# Side chains at a minibinder interface

The target is a bacterial fluoroacetyl-CoA-specific thioesterase-like domain-containing protein.

Target sequence: MTWLVKKEHLASAFGSGLVDVLATPVLVGFCEECARLMVEPRLKEGQKTVGISINLKHLAATPSGMHVTVKAELVKVDKRRLSFRIVVWDEKERVCEAEHERFIIDADRFEQRIKEKAKKARQASSLGFQSSR

Starting binder: MESELEKRLRSFLENLEKQFGPLSKKQKKKVKKVLKKAAKNGDGEKNRKAANELYVEIAMEFINQ

The two are predicted to dock like this:
Amino acid sequence: MTWLVKKEHLASAFGSGLVDVLATPVLVGFCEECARLMVEPRLKEGQKTVGISINLKHLAATPSGMHVTVKAELVKVDKRRLSFRIVVWDEKERVCEAEHERFIIDADRFEQRIKEKAKKARQASSLGFQSSR
Amino acid sequence: MESELEKRLRSFLENLEKQFGPLSKKQKKKVKKVLKKAAKNGDGEKNRKAANELYVEIAMEFINQ
């Protein structure tokens, strides 16, 4: 997959860059999206993936106006765990190497568990206010 | 040349079977067909992509059982 590096993708947009180059967190996002789209369309209805790890080396800087091309390969499957090897190039050189893992989930069941977690956090906070006894 | 193709085929099948268990006869035929086409093509990048698409296809068949 190929992206144009835009102004909103730069390290300066993240408040710490001295040079207007592609920010590492944005590059992480491109790597994840590429891996996700490789496998999610081939899963059963209602299944998706969530990222569980990424190990990324940002080897070279890319300014706005250039393109980055992400090449992901699925290299291992262990039940619901998917392992990817990722390389990224701009027009000049290799700019990134990454290893990424995703996990297959049932979307509805996962969302229900997250909603329940948020509900219990609010209940615990309310009990704290009421626990003056 | 033929022994080189047979070596690549054996390696690819061994990797798949290590991860997923025994492949069906149909799955083995599919692997052989794709790798034979790739061996005739001189474009290494195209061949790498085709091999990974094949790996993804076989992997999804096992996941979706």

All structures and binding outcomes here are computed predictions, with no experimental measurements behind them.

## The binder's third helix

What does Asn64→Ser do near the binder's C-terminus?

Result: Predicted affinity is far lower than for the starting design, which remains the baseline, the best design so far. Asn64 hydrogen-bonds to the backbone of target Arg42 and also contacts target Lys44. The serine variant has no reliable modelled placement, so the shorter side chain may fail to replace those links in this setting.

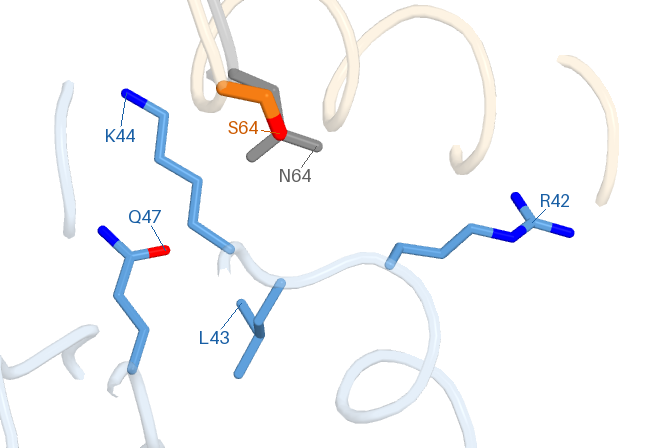
Binder Asn64→Ser, with the old side chain gray, the new one orange, and target Arg42, Leu43, Lys44 and Gln47 blue. The close-ups each come from a single predicted structure, whose polar contacts are dashed; the discussion ignores those that don't recur across predictions.

How does the binder respond to Val56→Lys?

Result: The variant ranks far lower. Val56 nestles against target Met38, Arg42 and Leu74, whereas lysine yields no dependable complex. A positive charge probably suits neither the nonpolar neighbors nor the arginine.

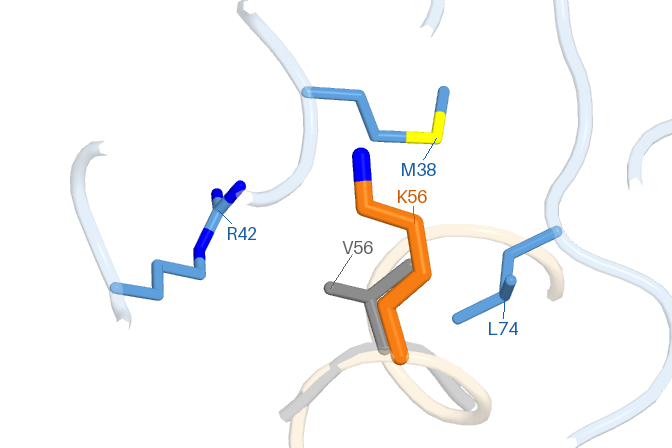
Val56→Lys laid onto the baseline pose, beside target Met38, Arg42 and Leu74.

What about Val56→Trp at the same position?

Result: Predicted affinity is again far lower, and the binder's placement is uncertain. Tryptophan is hydrophobic like valine, suggesting that size also matters beside target Met38 and Leu74.

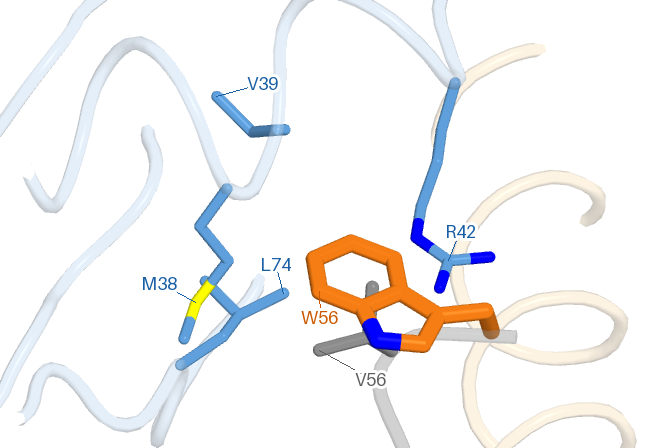
Val56→Trp with target Met38, Val39, Arg42 and Leu74.

What happens when Ile63→Val removes one carbon from the binder?

Result: This variant ranks higher and becomes the baseline. Ile63 rests against target Val77 and Ile104, while valine only grazes these and target Lys79. Binder Arg48 also stops packing against target Glu73. These lighter contacts do not explain the gain.

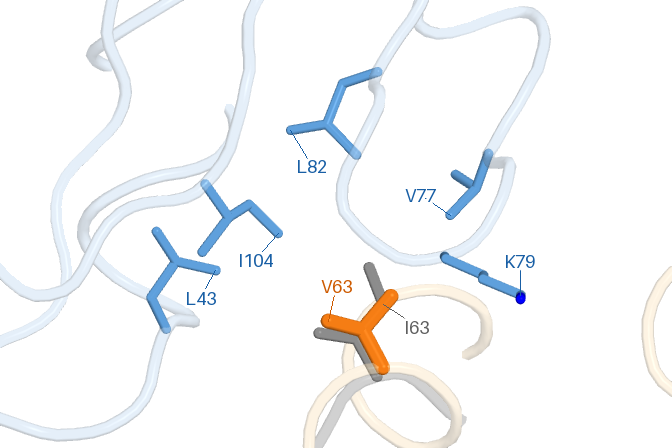
Ile63→Val among target Leu43, Val77, Lys79, Leu82 and Ile104.

How does Glu53→Ala, midway along the helix, fare?

Result: Predicted affinity is lower. Glu53 brushes target Arg42, but alanine makes no lasting contact, and binder Glu57 settles against that arginine instead. Lost charge attraction is a possible cause, though so faint a contact cannot establish it.

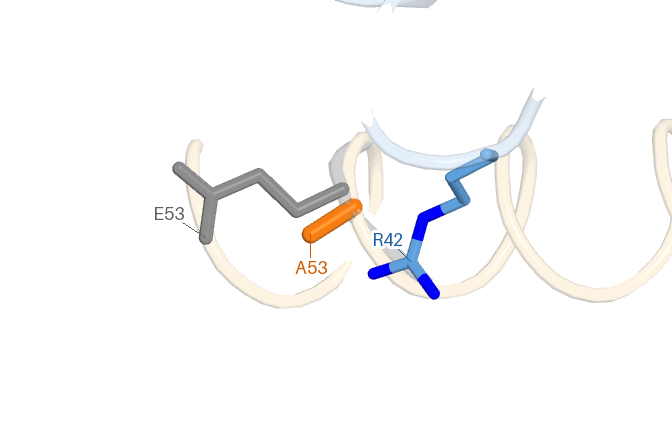
Glu53→Ala near target Arg42.

## Along the first and third helices

Does Arg8→Gln in the binder's first helix change anything?

Result: The ranking is about the same, and the baseline keeps Arg8. Neither side chain makes steady contact with the target, which fits the outcome.

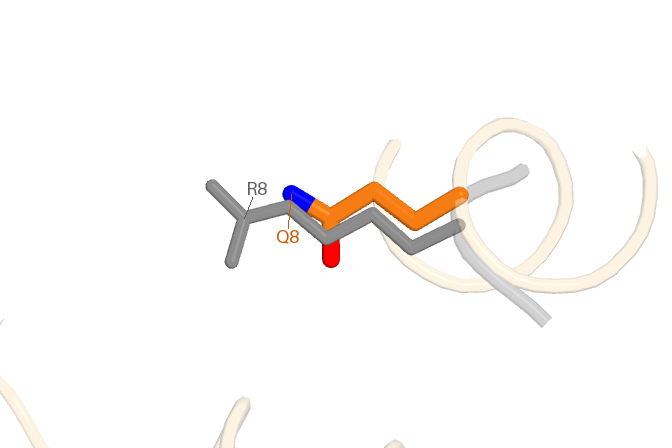
Arg8→Gln, with no target residue close enough to draw.

What follows from Asn64→Ala in the binder that now carries Val63?

Result: It ranks far lower. Alanine's methyl group cannot reproduce asparagine's hydrogen bond to the backbone of target Arg42, and no convincing bound arrangement emerges. The position may need a polar side chain to engage this target loop.

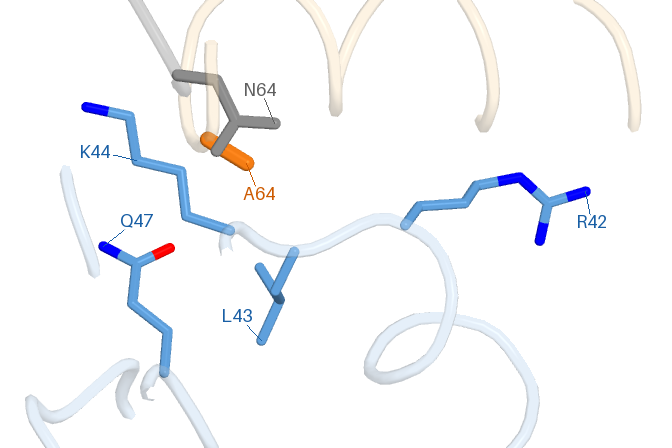
Asn64→Ala beside target Arg42, Leu43, Lys44 and Gln47.

How does Asn52→Tyr affect the binder's third helix?

Result: Predicted affinity is much lower. Asn52 lies against target Glu73 and hydrogen-bonds to the backbone of target Leu74. With tyrosine the binder cannot be placed reliably, perhaps because a bulky ring cannot match the compact amide's geometry.

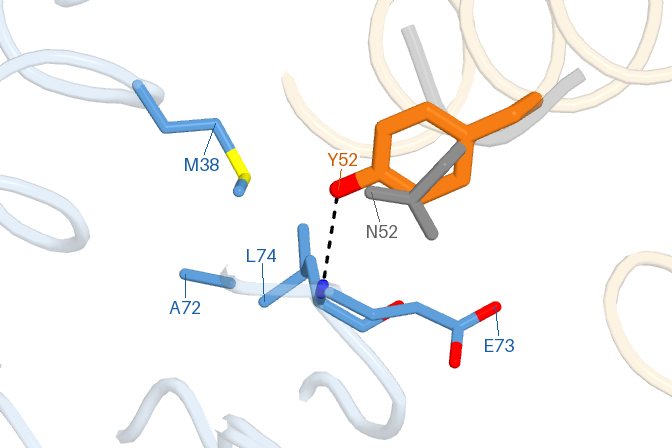
Asn52→Tyr with target Met38, Ala72, Glu73 and Leu74.

Where does the binder replacement Glu57→His rank?

Result: It is roughly level with the baseline and is not kept. Histidine loses glutamate's glancing contact with target Arg42. Binder Arg48, Val63 and Asn64 gain packing against target Glu73, Ile104 and Leu43, respectively, so added contacts need not raise predicted affinity.

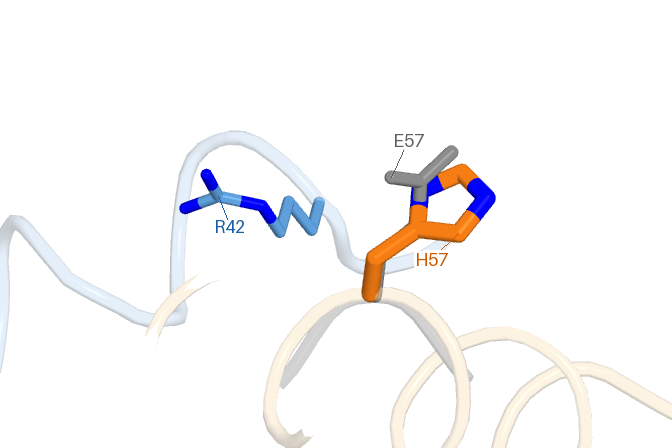
Glu57→His near target Arg42.

What does Val56→Tyr do in the middle of the interface?

Result: The variant ranks far lower. Valine's fit against target Met38, Arg42 and Leu74 gives way to an uncertain complex. Lysine, tryptophan and tyrosine are all longer than valine, which points to limited room here.

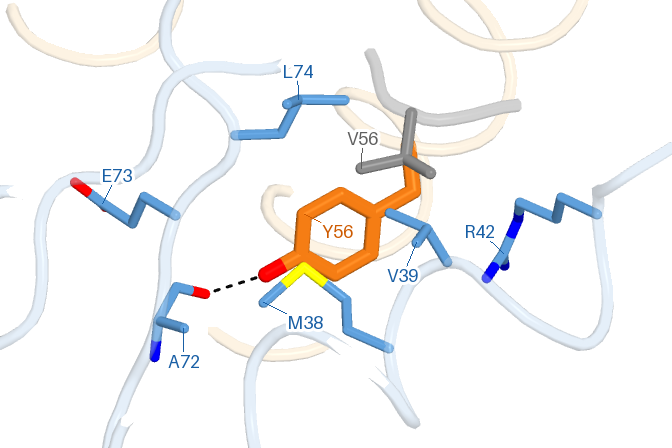
Val56→Tyr among target Met38, Val39, Arg42, Ala72, Glu73 and Leu74.

And Glu45→Trp, early in the binder's third helix?

Result: Predicted affinity is essentially unchanged, so Glu45 stays. Its salt bridge with target Lys71 is exchanged for tryptophan packing against that lysine, while binder Arg48 and Glu57 gain contact with target Glu73 and Arg42, respectively. Either the new packing compensates or the bridge contributes little.

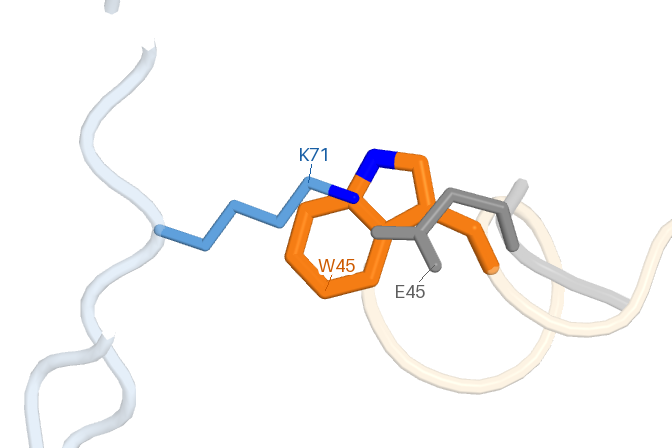
Glu45→Trp beside target Lys71.

What is the effect of Ala59→Pro in the same helix?

Result: This design ranks much lower. Ala59 only skims target Val77, yet the proline variant has no trustworthy bound position. Proline lacks the backbone hydrogen used in helical hydrogen bonding, so it probably distorts the helix carrying most of the interface.

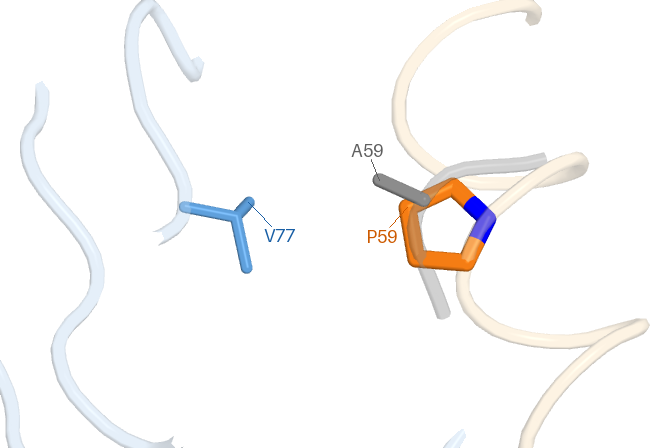
Ala59→Pro laid onto the baseline pose, near target Val77.

## Around target Glu73 and Arg42

How does Phe12→Arg in the binder's first helix fare?

Result: Predicted affinity is far higher, and Arg12 joins Val63 in the baseline. Phe12 has no persistent target contact, whereas arginine lies along target Glu73 and Val75 and forms a salt bridge with that glutamate. Binder Arg48 loses its own bridge to the same residue.

Elsewhere, binder Leu16 gains packing against target Val77, binder Met60 against target Val39, and binder Gln19 adds a hydrogen bond to the backbone of target Lys79. The long, charged side chain plausibly anchors the first helix, outweighing any repulsion from nearby target Arg85.

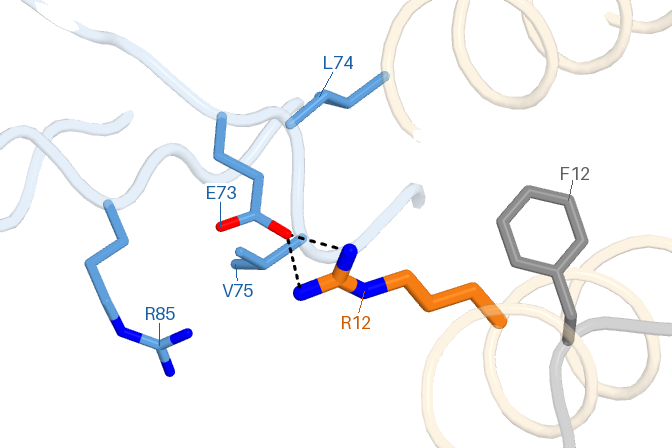
Phe12→Arg, with the old binder laid onto the new pose, beside target Glu73, Leu74, Val75 and Arg85.

Does Glu57→Ser shift this new baseline?

Result: It ranks about the same and is not adopted. Both side chains make only marginal contact with target Arg42. Together with the histidine variant, this suggests that binder position 57 does not need a negative charge.

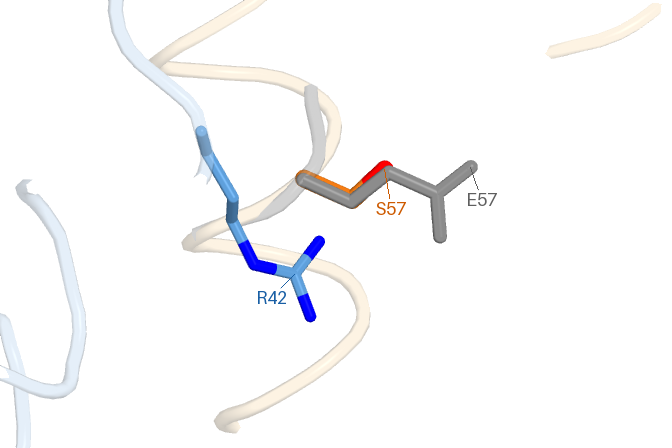
Glu57→Ser near target Arg42.

What happens with Tyr55→Arg in the binder's third helix?

Result: Predicted affinity is far lower. Tyr55 covers target Leu74 and Val75 and hydrogen-bonds to the backbone of target Val77. Arginine instead forms a salt bridge with target Glu73 and a hydrogen bond to the backbone of target Leu74. Binder Arg12 loses its contact with target Val75 and its proximity to target Arg85, and binder Leu16 leaves target Val77. The new polar links apparently cannot repay the lost packing.

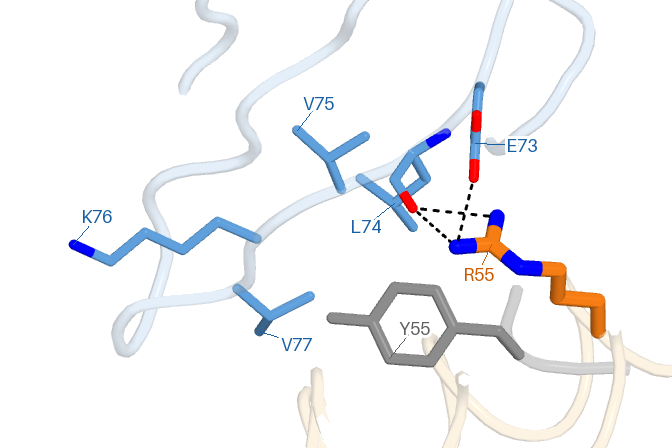
Tyr55→Arg along target Glu73, Leu74, Val75, Lys76 and Val77.

What does reversing a binder charge with Glu53→Lys do?

Result: The ranking holds about steady, and Glu53 is retained. In this baseline the glutamate has no stable target contact, and lysine only just reaches target Arg42. Charge attraction therefore looks unimportant here, leaving the earlier alanine result unexplained by the contacts.

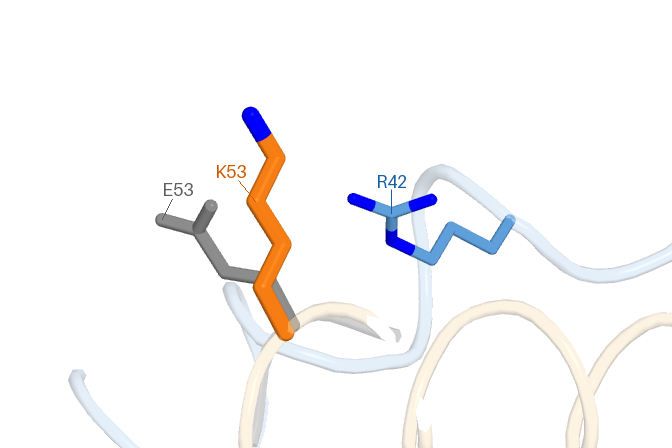
Glu53→Lys near target Arg42.

## The edges of the interface

How does the binder take Val63→Ala?

Result: The variant ranks far lower. Val63 sits against target Ile104 in this baseline, while alanine scarcely reaches target Val77, Lys79 or Ile104. Binder Arg12 gains a hydrogen bond to the backbone of target Leu74 but moves away from target Val75 and Arg85, and binder Leu16 loses target Val77. Since valine also outranks isoleucine, an intermediate size seems to fit best.

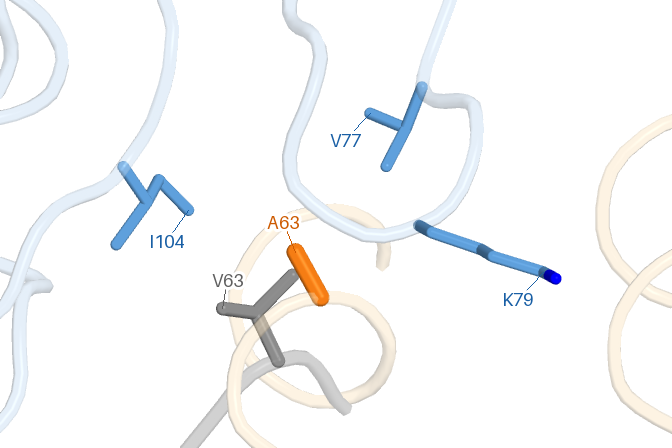
Val63→Ala with target Val77, Lys79 and Ile104.

What does Asn64→Ser do in a binder carrying Arg12 and Val63?

Result: Predicted affinity is higher, and the variant becomes the baseline. Here Asn64 hydrogen-bonds to the backbones of target Arg42 and Lys44. Serine keeps a bond to the latter and the packing against target Leu43, and adds a hydrogen bond to target Gln47. Binder Asn52 loses its bond to the backbone of target Leu74.

The same replacement ranks far lower in the starting design. Phe12→Arg + Ile63→Val may seat the binder so that the short hydroxyl side chain finds partners, but no variant isolates which replacement is responsible.

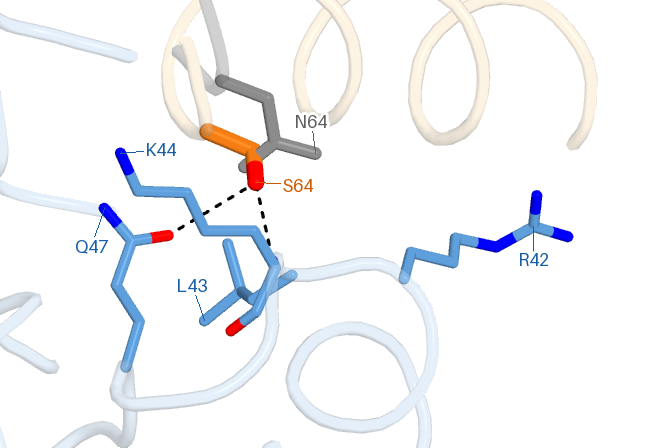
Asn64→Ser beside target Arg42, Leu43, Lys44 and Gln47.

What does Arg8→Gln do in a binder carrying Arg12, Val63 and Ser64?

Result: Predicted affinity is about the same, so Arg8 stays. Either side chain merely grazes target Glu73. Binder Asn52 regains its hydrogen bond to the backbone of target Leu74, without an evident benefit.

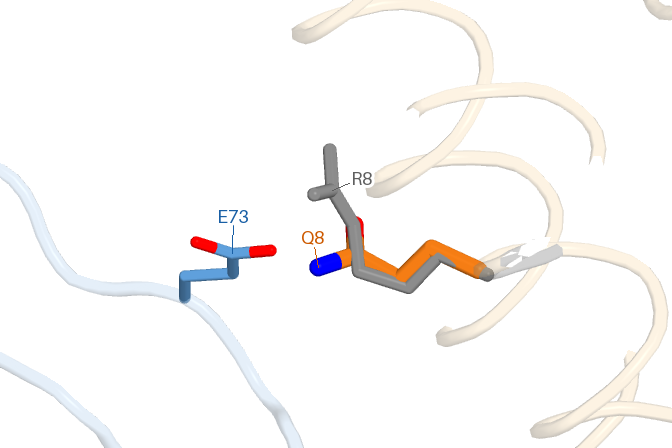
Arg8→Gln near target Glu73.

## The whole interface

The best design carries Phe12→Arg + Ile63→Val + Asn64→Ser. It ranks far higher than the start, and its interface is modelled with confidence.

Final binder: MESELEKRLRSRLENLEKQFGPLSKKQKKKVKKVLKKAAKNGDGEKNRKAANELYVEIAMEFVSQ

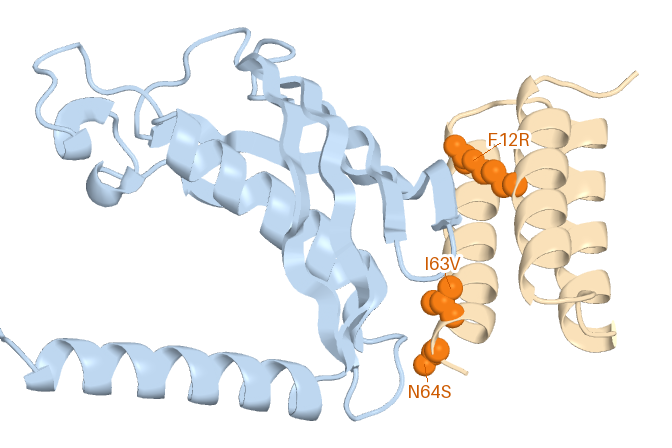
The final complex, with the target pale blue, the binder pale orange, and the side chains from Phe12→Arg + Ile63→Val + Asn64→Ser as orange spheres.

What does this target want from a binder?

On the binder's first helix, the predictions favor arginine at position 12, pairing with target Glu73 and lying across target Val75. Binder Leu16 and Phe20 supply nonpolar contact with target Val77, and binder Gln19 bonds to the nearby target backbone, although no variant tests these positions.

On the third helix, they favor a compact amide at 52, tyrosine at 55 and a small hydrophobic side chain at 56, gathered around target Met38, Glu73 and Leu74. Binder Met60, also untested, contacts target Val39, Arg42, Leu43 and Leu82. Valine is the preferred size at 63. Position 64 appears to need a hydrogen-bonding side chain, with asparagine favored in the starting design and serine once Arg12 and Val63 are present.

Binder positions 8, 45 and 57 tolerate the replacements tried. The predictions argue against long or bulky residues at 56, tyrosine at 52, arginine at 55, proline at 59, and alanine at 63, 64 or, less severely, 53.